The binder, a nanobody, covers a mostly helical surface of the protein FAM136A, where polar and charged side chains surround hydrophobic patches. All structures and binding outcomes here are computed predictions, not observations.

Target: MAEEQQNRLQNAIDTMVKSLERDNIRKMQGKMFRCSAQCCEDNGASMQQVHHCIERCHTPLAQAQSLVTNELERFQNRLARCTMHCNDKAKDSFDSGSKEAQVKAQLEGCVIKCAEEHMNLIPSMTKKLKDALAQADK

Starting binder: DVQLVESGGGLVQPGGSLRLSCAASESALEKKHQAWYRQGPGEQRELVAVIHIRHVVNYADSVKGRFTISRDNAKNMVYLLMSNLRPEDTAVYYCNRNSRMPWGQGTQVTVSS

Folding the sequences together gives this model.
């Protein structure tokens, strides 16, 4: 039961990341390469001007990647704290003399709750990220 | 069920390097994000590095520029190359995806003179 909920959460996160890469990040990466190639076509530019031009081309993609990775880091750290809390509660129950079967049931229920709560965040997080990436891509 | 096994930890001097390995039994690591976490003495477990599909990577600020995560799909391996190690990097390092329970045993990294 906890395994099923954890699998669903992992699959939902994988799907979101794949969608963001395919629909947004990949397009921005293509724009970055085309922009950089145009920087190299100016025969009158100095070496320093060409390098600076290329640096400017990379900024939108770098900002987009930072937006995605910061949000994912925040989400994954929140999830890690939730599951570690489940471990701590199960250990406390075991140390207090609760039966192994009760401790396992408590742990399983806690992990299921962590997965469900974080599953519920994915639709809003996906929308937030896609909107931010679309705005950055302008 | 896929098992993730961490290895490569050890004792190293400050400024040294280690490479941690995360092995999977099958091609479970291909096309999926994978992450390294660590837990220092008395601390909460924190995300250290993640590698997404198409090699998009993210690092915690405390290790940026010093650690490099990579993936070898042919070997079903994810690596964490740790350079310029500091005493505060001392921790048990875990390979996991989305904090899935149960966690592995981890691999101990100790940075001490």
């Amino acid at each position: 039961m906890a395994e099923e909920q954890q699998n669903r959460l992992q699959n939902a996160i994988d799907t979101m990341v794949k969608s963001l890469e395919r629909d947004n990040i990949r397009k921005m990466q293509g724009k970055m390469f085309r922009c950089s190639a145009q920087c190299c076509e100016d025969n009158g530019a100095s070496m320093q001007q060409v390098h600076h031009c290329i640096e400017r081309c990379h900024t939108p993609l770098a900002q987009a990647q930072s937006l995605v990775t910061n949000e994912l880091e925040r989400f994954q750290n929140r999830l890690a704290r939730c599951t570690m809390h489940c471990n701590d509660k199960a250990k406390d129950s075991f140390d207090s003399g609760s039966k192994e079967a009760q401790v396992k049931a408590q742990l399983e229920g806690c992990v299921i709750k962590c997965a469900e709560e974080h599953m519920n965040l994915i639709p809003s997080m996906t929308k937030k990220l896609k909107d931010a990436l679309a705005q950055a891509d302008k | 069920d896929v098992q993730l096994v961490e290895s490569g930890g050890g004792l190293v001097q400050p400024g040294g390097s280690l490479r941690l390995s995360c092995a999977a039994s099958e091609s479970a690591l291909e096309k999926k994000h994978q992450a390294w976490y660590r837990q220092g003495p008395g601390e909460q477990r924190e995300l250290v590095a993640v590698i997404h599909i198409r090699h998009v990577v993210n690092y915690a600020d405390s290790v940026k520029g010093r650690f490099t995560i990579s993936r070898d799909n042919a070997k079903n391996m994810v690596y964490l190359l740790m350079s310029n190690l500091r005493p505060e990097d001392t921790a048990v390092y875990y390979c996991n995806r989305n904090s899935r329970m149960p966690w592995g045993q981890g691999t101990q990294v100790t940075v001490s003179s």

Numbering runs sequentially along each chain, not by an antibody scheme. Each candidate is made from and compared with the parent, the best design so far. Changed residues are the binder's, and the residues they contact are the target's.

In CDR2, Ile53 rests against target Lys18 and Arg54 forms a salt bridge with Glu21. Is p.Ile53Gly/p.Arg54Asp an improvement?

Prediction: No, a step backward, with no reliable pose. Glycine offers little packing, and aspartate may repel Glu21.

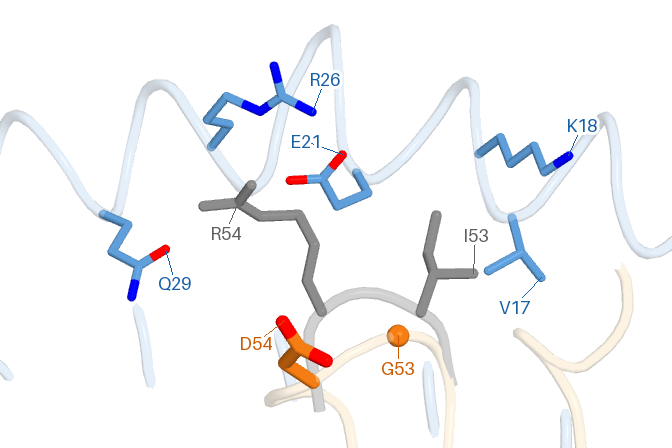
The p.Ile53Gly/p.Arg54Asp changes on the parent's pose near target Lys18 and Glu21, with old side chains gray, new ones orange and target residues blue. Each close-up shows one of several predicted models, with close polar atoms joined by dashes; a bond that most other predictions lack is treated as absent in the text.

CDR1's His33 touches Ile13 and hydrogen-bonds to Asp14, CDR2's His52 meets Val17 and Leu72, and CDR3's Met101 lies against Thr83, Asn87 and Val111. Would you keep p.His33Lys/p.His52Glu/p.Met101Ser?

Prediction: Drop it; binding suffers and placement is uncertain. Charged or small polar replacements may suit these partly hydrophobic sites poorly.

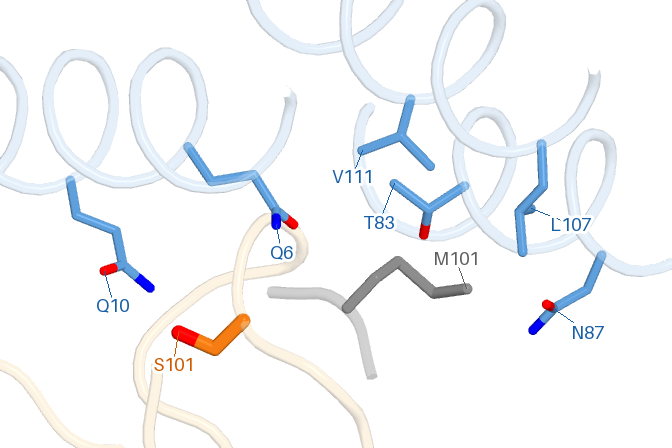
The p.Met101Ser change on the parent's pose, near target Thr83, Asn87 and Val111.

Arg54 pairs with Glu21. In CDR3, Asn98 touches Gln10 and Ile13 and hydrogen-bonds to Gln76, while Arg100 hydrogen-bonds to Asn7 and Gln10. Does p.Arg54Gly/p.Asn98Leu/p.Arg100Phe affect binding?

Prediction: Yes, it weakens it, leaving the pose in doubt. Losing both arginines' polar contacts could be responsible.

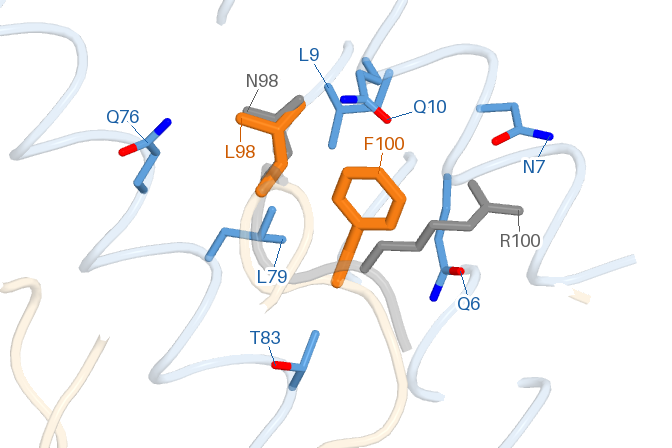
The p.Asn98Leu/p.Arg100Phe changes near target Gln6, Gln10 and Gln76.

His33 sits against Ile13 and Asp14. Does p.His33Arg improve on the parent?

Prediction: No, it does worse, without a dependable pose. Arginine could complement Asp14, but may fit less well than the compact ring.

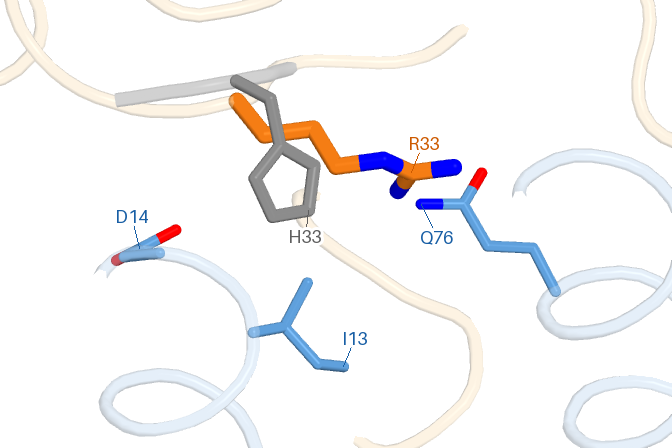
The p.His33Arg change on the parent's pose, near target Ile13, Asp14 and Gln76.

CDR1's Lys32 grazes Asp14, and Arg54 pairs with Glu21. Keep or drop p.Lys32His/p.Arg54Asn?

Prediction: Drop it; binding declines and the pose is unresolved. Neutral asparagine cannot retain the salt bridge, a plausible cost.

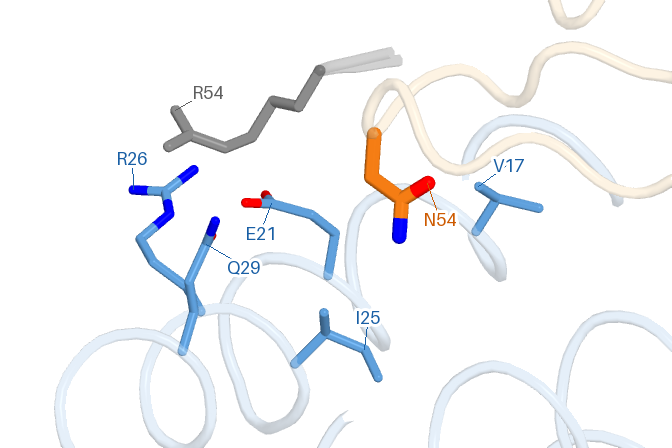
The p.Arg54Asn change on the parent's pose, near target Glu21 and Arg26.

CDR2's Asn58 hydrogen-bonds to Thr69, as Asn98 does to Gln76. Does p.Asn58Pro/p.Asn98Ile alter binding?

Prediction: Yes, it weakens it, and no clear pose emerges. Both side chains lose their hydrogen-bonding groups, and proline may strain the backbone.

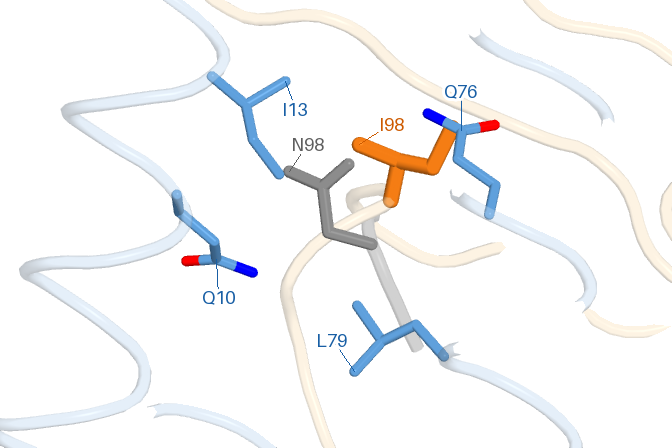
The p.Asn98Ile change on the parent's pose, near target Gln10, Ile13 and Gln76.

CDR2's Val56 brushes Gln65, while Arg100 contacts Gln6, Asn7 and Gln10. Is p.Val56Lys/p.Arg100Lys an advance?

Prediction: No, a setback, with uncertain placement. Lysine keeps the charge at 100 but may not reproduce arginine's spread of hydrogen bonds.

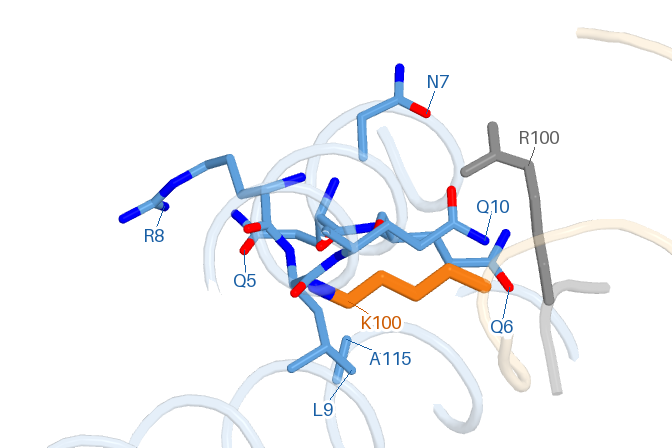
The p.Arg100Lys change on the parent's pose, near target Gln6, Asn7 and Gln10.

CDR3's Arg97 hydrogen-bonds to Gln10 and forms a salt bridge with Asp14. Would you keep p.Arg97Gln?

Prediction: Keep it; binding improves greatly, making this the parent. Gln97 has no stable contact, but the binder shifts: His33 meets target Gln76, and His52 trades Leu72 for Thr69 and Glu73. The repositioning may help, though the contacts do not explain so large a gain.

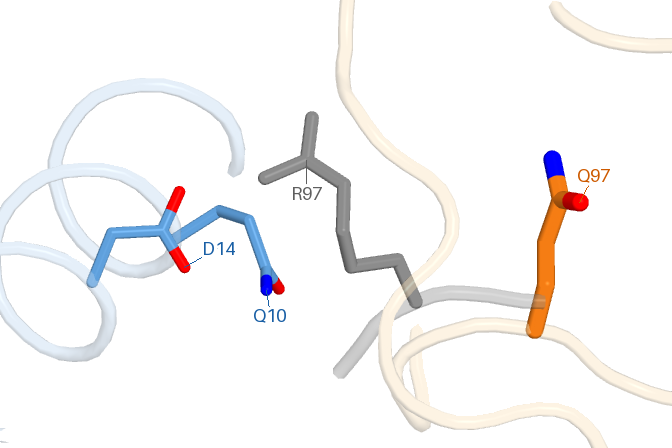
The p.Arg97Gln change near target Gln10 and Asp14.

Asn98 now rests on Gln10, while Arg100 touches Gln6 and hydrogen-bonds to Asn7. Does p.Asn98Gln/p.Arg100Asp do anything to binding?

Prediction: Yes, it weakens it sharply, with no trustworthy pose. Aspartate probably lacks arginine's reach and cannot donate its hydrogen bonds.

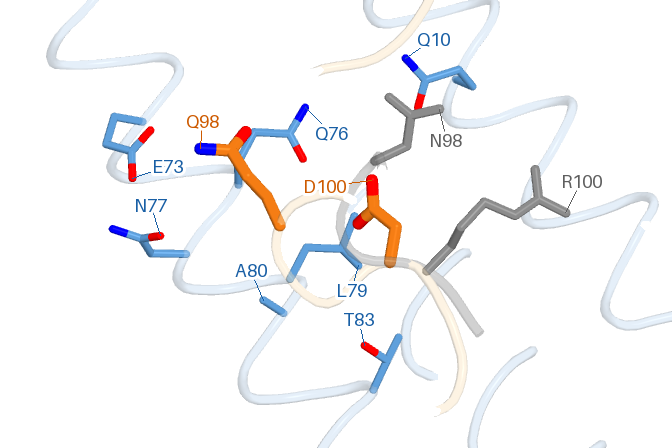
The p.Asn98Gln/p.Arg100Asp changes on the parent's pose, near target Gln10 and Gln76.

In CDR1, Lys31 has no lasting contact and Lys32 only skims Gln10. Is p.Lys31Tyr/p.Lys32Ala an improvement?

Prediction: No, a large step backward, and the pose is doubtful. Such sparse contacts do not explain the loss.

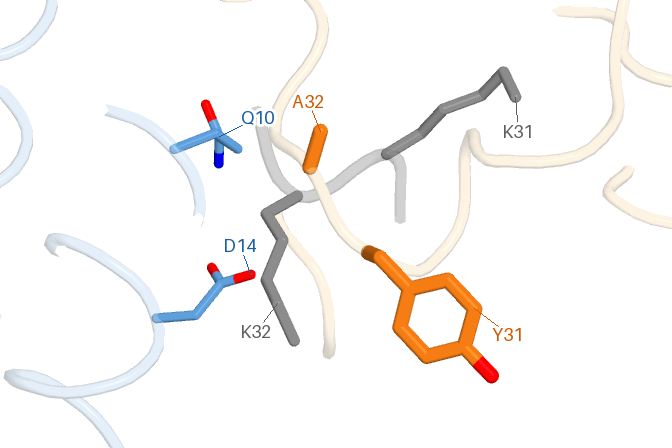
The p.Lys31Tyr/p.Lys32Ala changes on the parent's pose, near target Gln10 and Asp14.

Val56 lies just within reach of Thr69. Keep or drop p.Val56Met?

Prediction: Drop it; binding suffers. Methionine only grazes Val68 and Thr69, and the binder shifts. His52 leaves target Thr69 and Glu73, a loss that new contacts elsewhere apparently fail to repay.

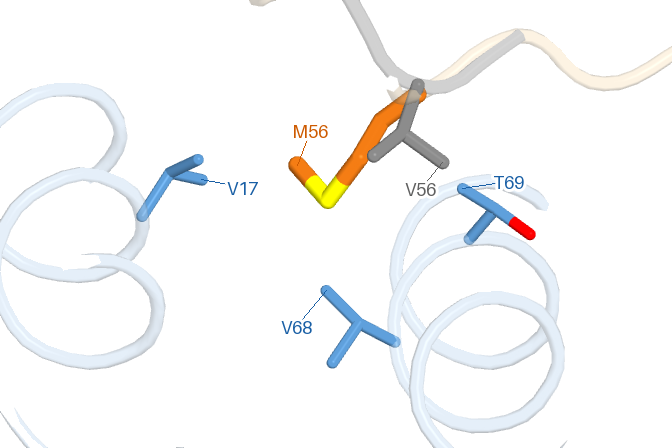
The p.Val56Met change near target Val68 and Thr69, with the old binder laid onto the new pose.

Val56 and Asn58 both brush Thr69, and Asn98 rests on Gln10. Does p.Val56Met/p.Asn58Lys/p.Asn98Leu affect binding?

Prediction: Yes, it strengthens it, and all three changes carry forward. In a shifted pose, Met56 packs against Gln65, Val68 and Thr69. Lys58 hydrogen-bonds to Asn70 and forms a salt bridge with Glu73, while Leu98 nestles among Gln10, Ile13, Phe75 and Gln76. Charge pairing and hydrophobic burial probably contribute. Since Met56 lost alone and Leu98 lost in another combination, context seems to matter.

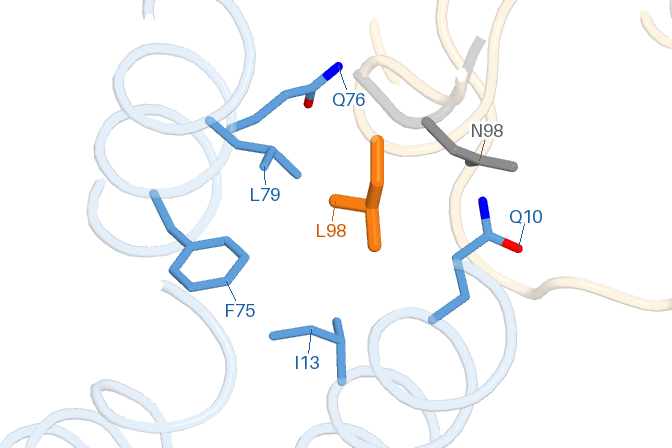
The p.Asn98Leu change near target Ile13, Phe75 and Gln76.

Lys32 grazes Asp14, and Gln97 hydrogen-bonds to Gln10 through the backbone. Does p.Lys32Ala/p.Gln97Arg improve on the parent?

Prediction: Yes, and it becomes the parent. Ala32 touches Val17 and makes a backbone hydrogen bond to Asp14, while Arg97 recovers its salt bridge with Asp14. Alanine may let the loop approach more closely. Both changes featured in weaker designs earlier, so their value likely depends on their surroundings.

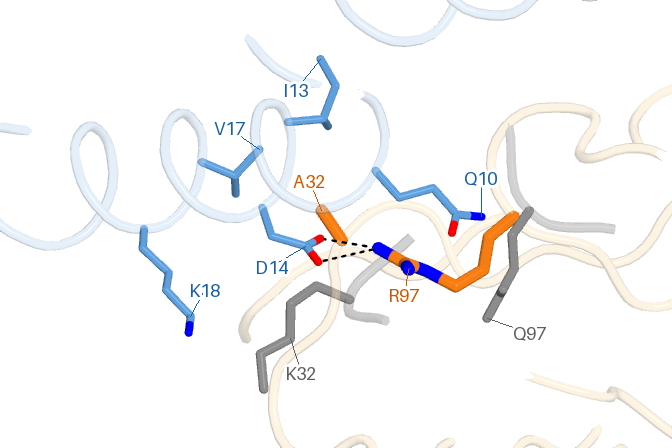
The p.Lys32Ala/p.Gln97Arg changes near target Gln10, Asp14 and Val17.

CDR3's Ser99 hydrogen-bonds to Gln76, Arg100 does so to Asn7 and Gln10, and Met101 lies against Met1, Thr83 and Val111. Would you keep p.Ser99Pro/p.Arg100Leu/p.Met101Asn?

Prediction: Drop it; binding suffers badly. Pro99 and Leu100 both reach Leu79, but the former side-chain hydrogen bonds vanish and Asn101 makes only glancing contacts. The new packing apparently cannot compensate.

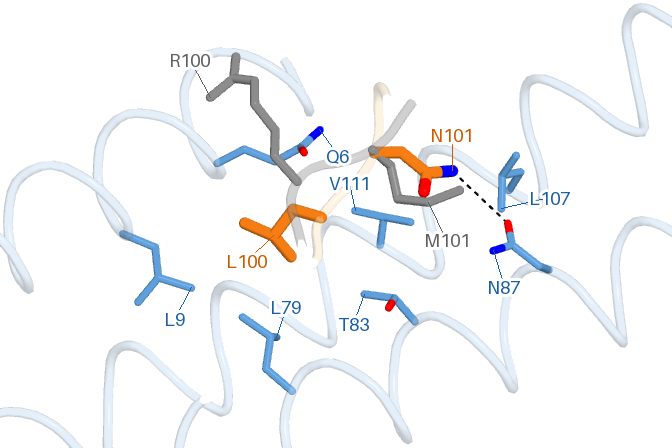
The p.Arg100Leu/p.Met101Asn changes near target Gln6, Leu79 and Val111.

His33 now leans on Gln76, and Arg54 on Glu21. Does p.His33Val/p.Arg54Tyr alter binding?

Prediction: Yes, it weakens it greatly, leaving placement unclear. Valine may not fill the ring's space, and tyrosine offers Glu21 no opposite charge.

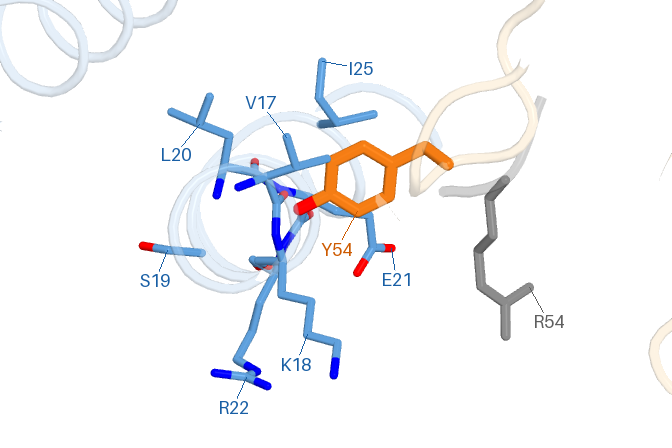
The p.Arg54Tyr change on the parent's pose, near target Lys18 and Glu21.

His52 touches Leu72, Ile53 meets Val17 and Lys18, and Ser99 sits by Gln76 and Ala80. Is p.His52Leu/p.Ile53Gly/p.Ser99Phe an advance?

Prediction: No, a major setback, without a reliable pose. Glycine removes packing, and phenylalanine may crowd the helix.

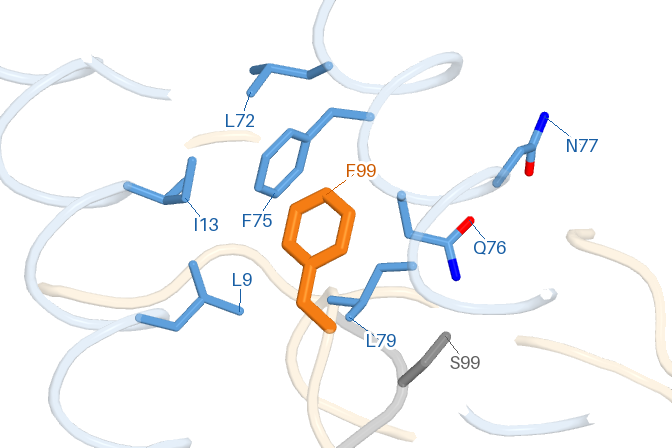
The p.Ser99Phe change on the parent's pose, near target Phe75, Gln76 and Leu79.

Met101 contacts Met1, Thr83 and Val111, with a backbone hydrogen bond to Gln6. Keep or drop p.Met101Gly?

Prediction: Drop it; binding falls steeply and the pose is uncertain. This lone change suggests that the long hydrophobic side chain is an anchor, consistent with the serine and asparagine candidates.

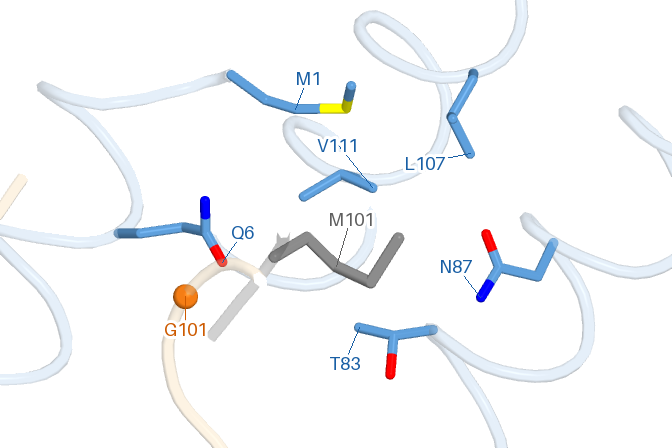
The p.Met101Gly change on the parent's pose, near target Met1, Thr83 and Val111.

Met56 covers Gln65, Val68 and Thr69, Arg97 pairs with Asp14, and Arg100 hydrogen-bonds to Asn7 and Gln10. Does p.Met56Ile/p.Arg97Asp/p.Arg100Phe affect binding?

Prediction: Yes, it weakens it severely, with no convincing pose. Aspartate may repel Asp14, and phenylalanine cannot supply arginine's hydrogen bonds.

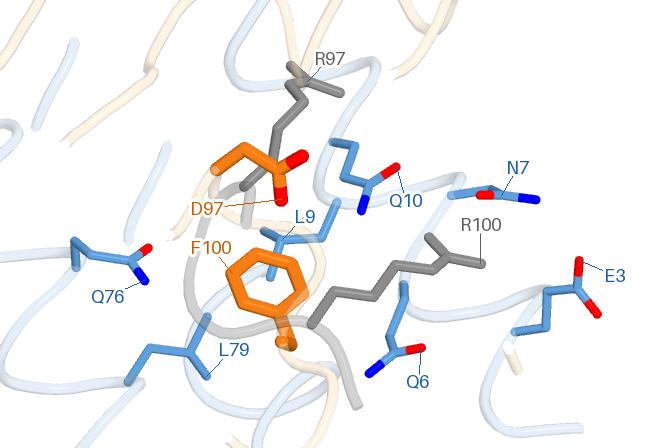
The p.Arg97Asp/p.Arg100Phe changes near target Gln6, Asn7 and Gln10.

The best design overall carries p.Lys32Ala/p.Val56Met/p.Asn58Lys/p.Asn98Leu, with Arg97 restored. It is predicted to bind far better than the start, through a confidently modelled interface.

Final binder: DVQLVESGGGLVQPGGSLRLSCAASESALEKAHQAWYRQGPGEQRELVAVIHIRHMVKYADSVKGRFTISRDNAKNMVYLLMSNLRPEDTAVYYCNRLSRMPWGQGTQVTVSS

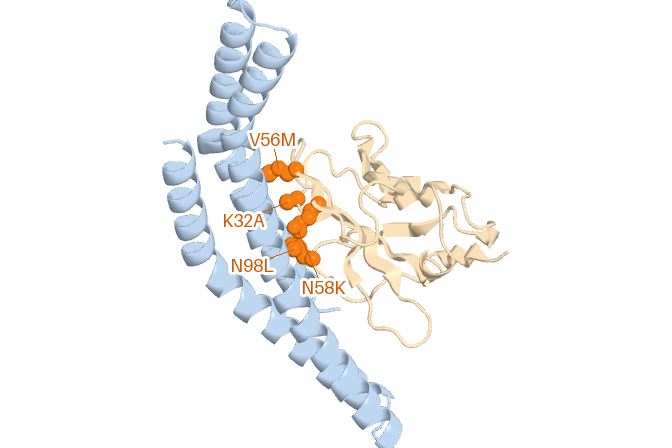
The final complex, with the target pale blue, the binder pale orange and side chains that differ from the start as orange spheres.

The predictions favor hydrophobic side chains at binder positions 101 (methionine against target Thr83 and Val111), 98 (leucine against Ile13) and 53 (isoleucine against Val17 and Lys18). Positive charges face the target's acids: Arg54 at Glu21, Lys58 at Glu73 and, depending on context, Arg97 at Asp14. Arg100 supplies hydrogen bonds to Asn7 and Gln10, while His33, His52, small residues at 32 and 99, and Met56 alongside Lys58 and Leu98 complete the fit.

The predictions argue against removing the side chain at 101, putting arginine at 33, replacing Arg54 or Arg100, and facing the target's acids with aspartate. Only the first two were tested alone, so the rest remain inferences from combinations.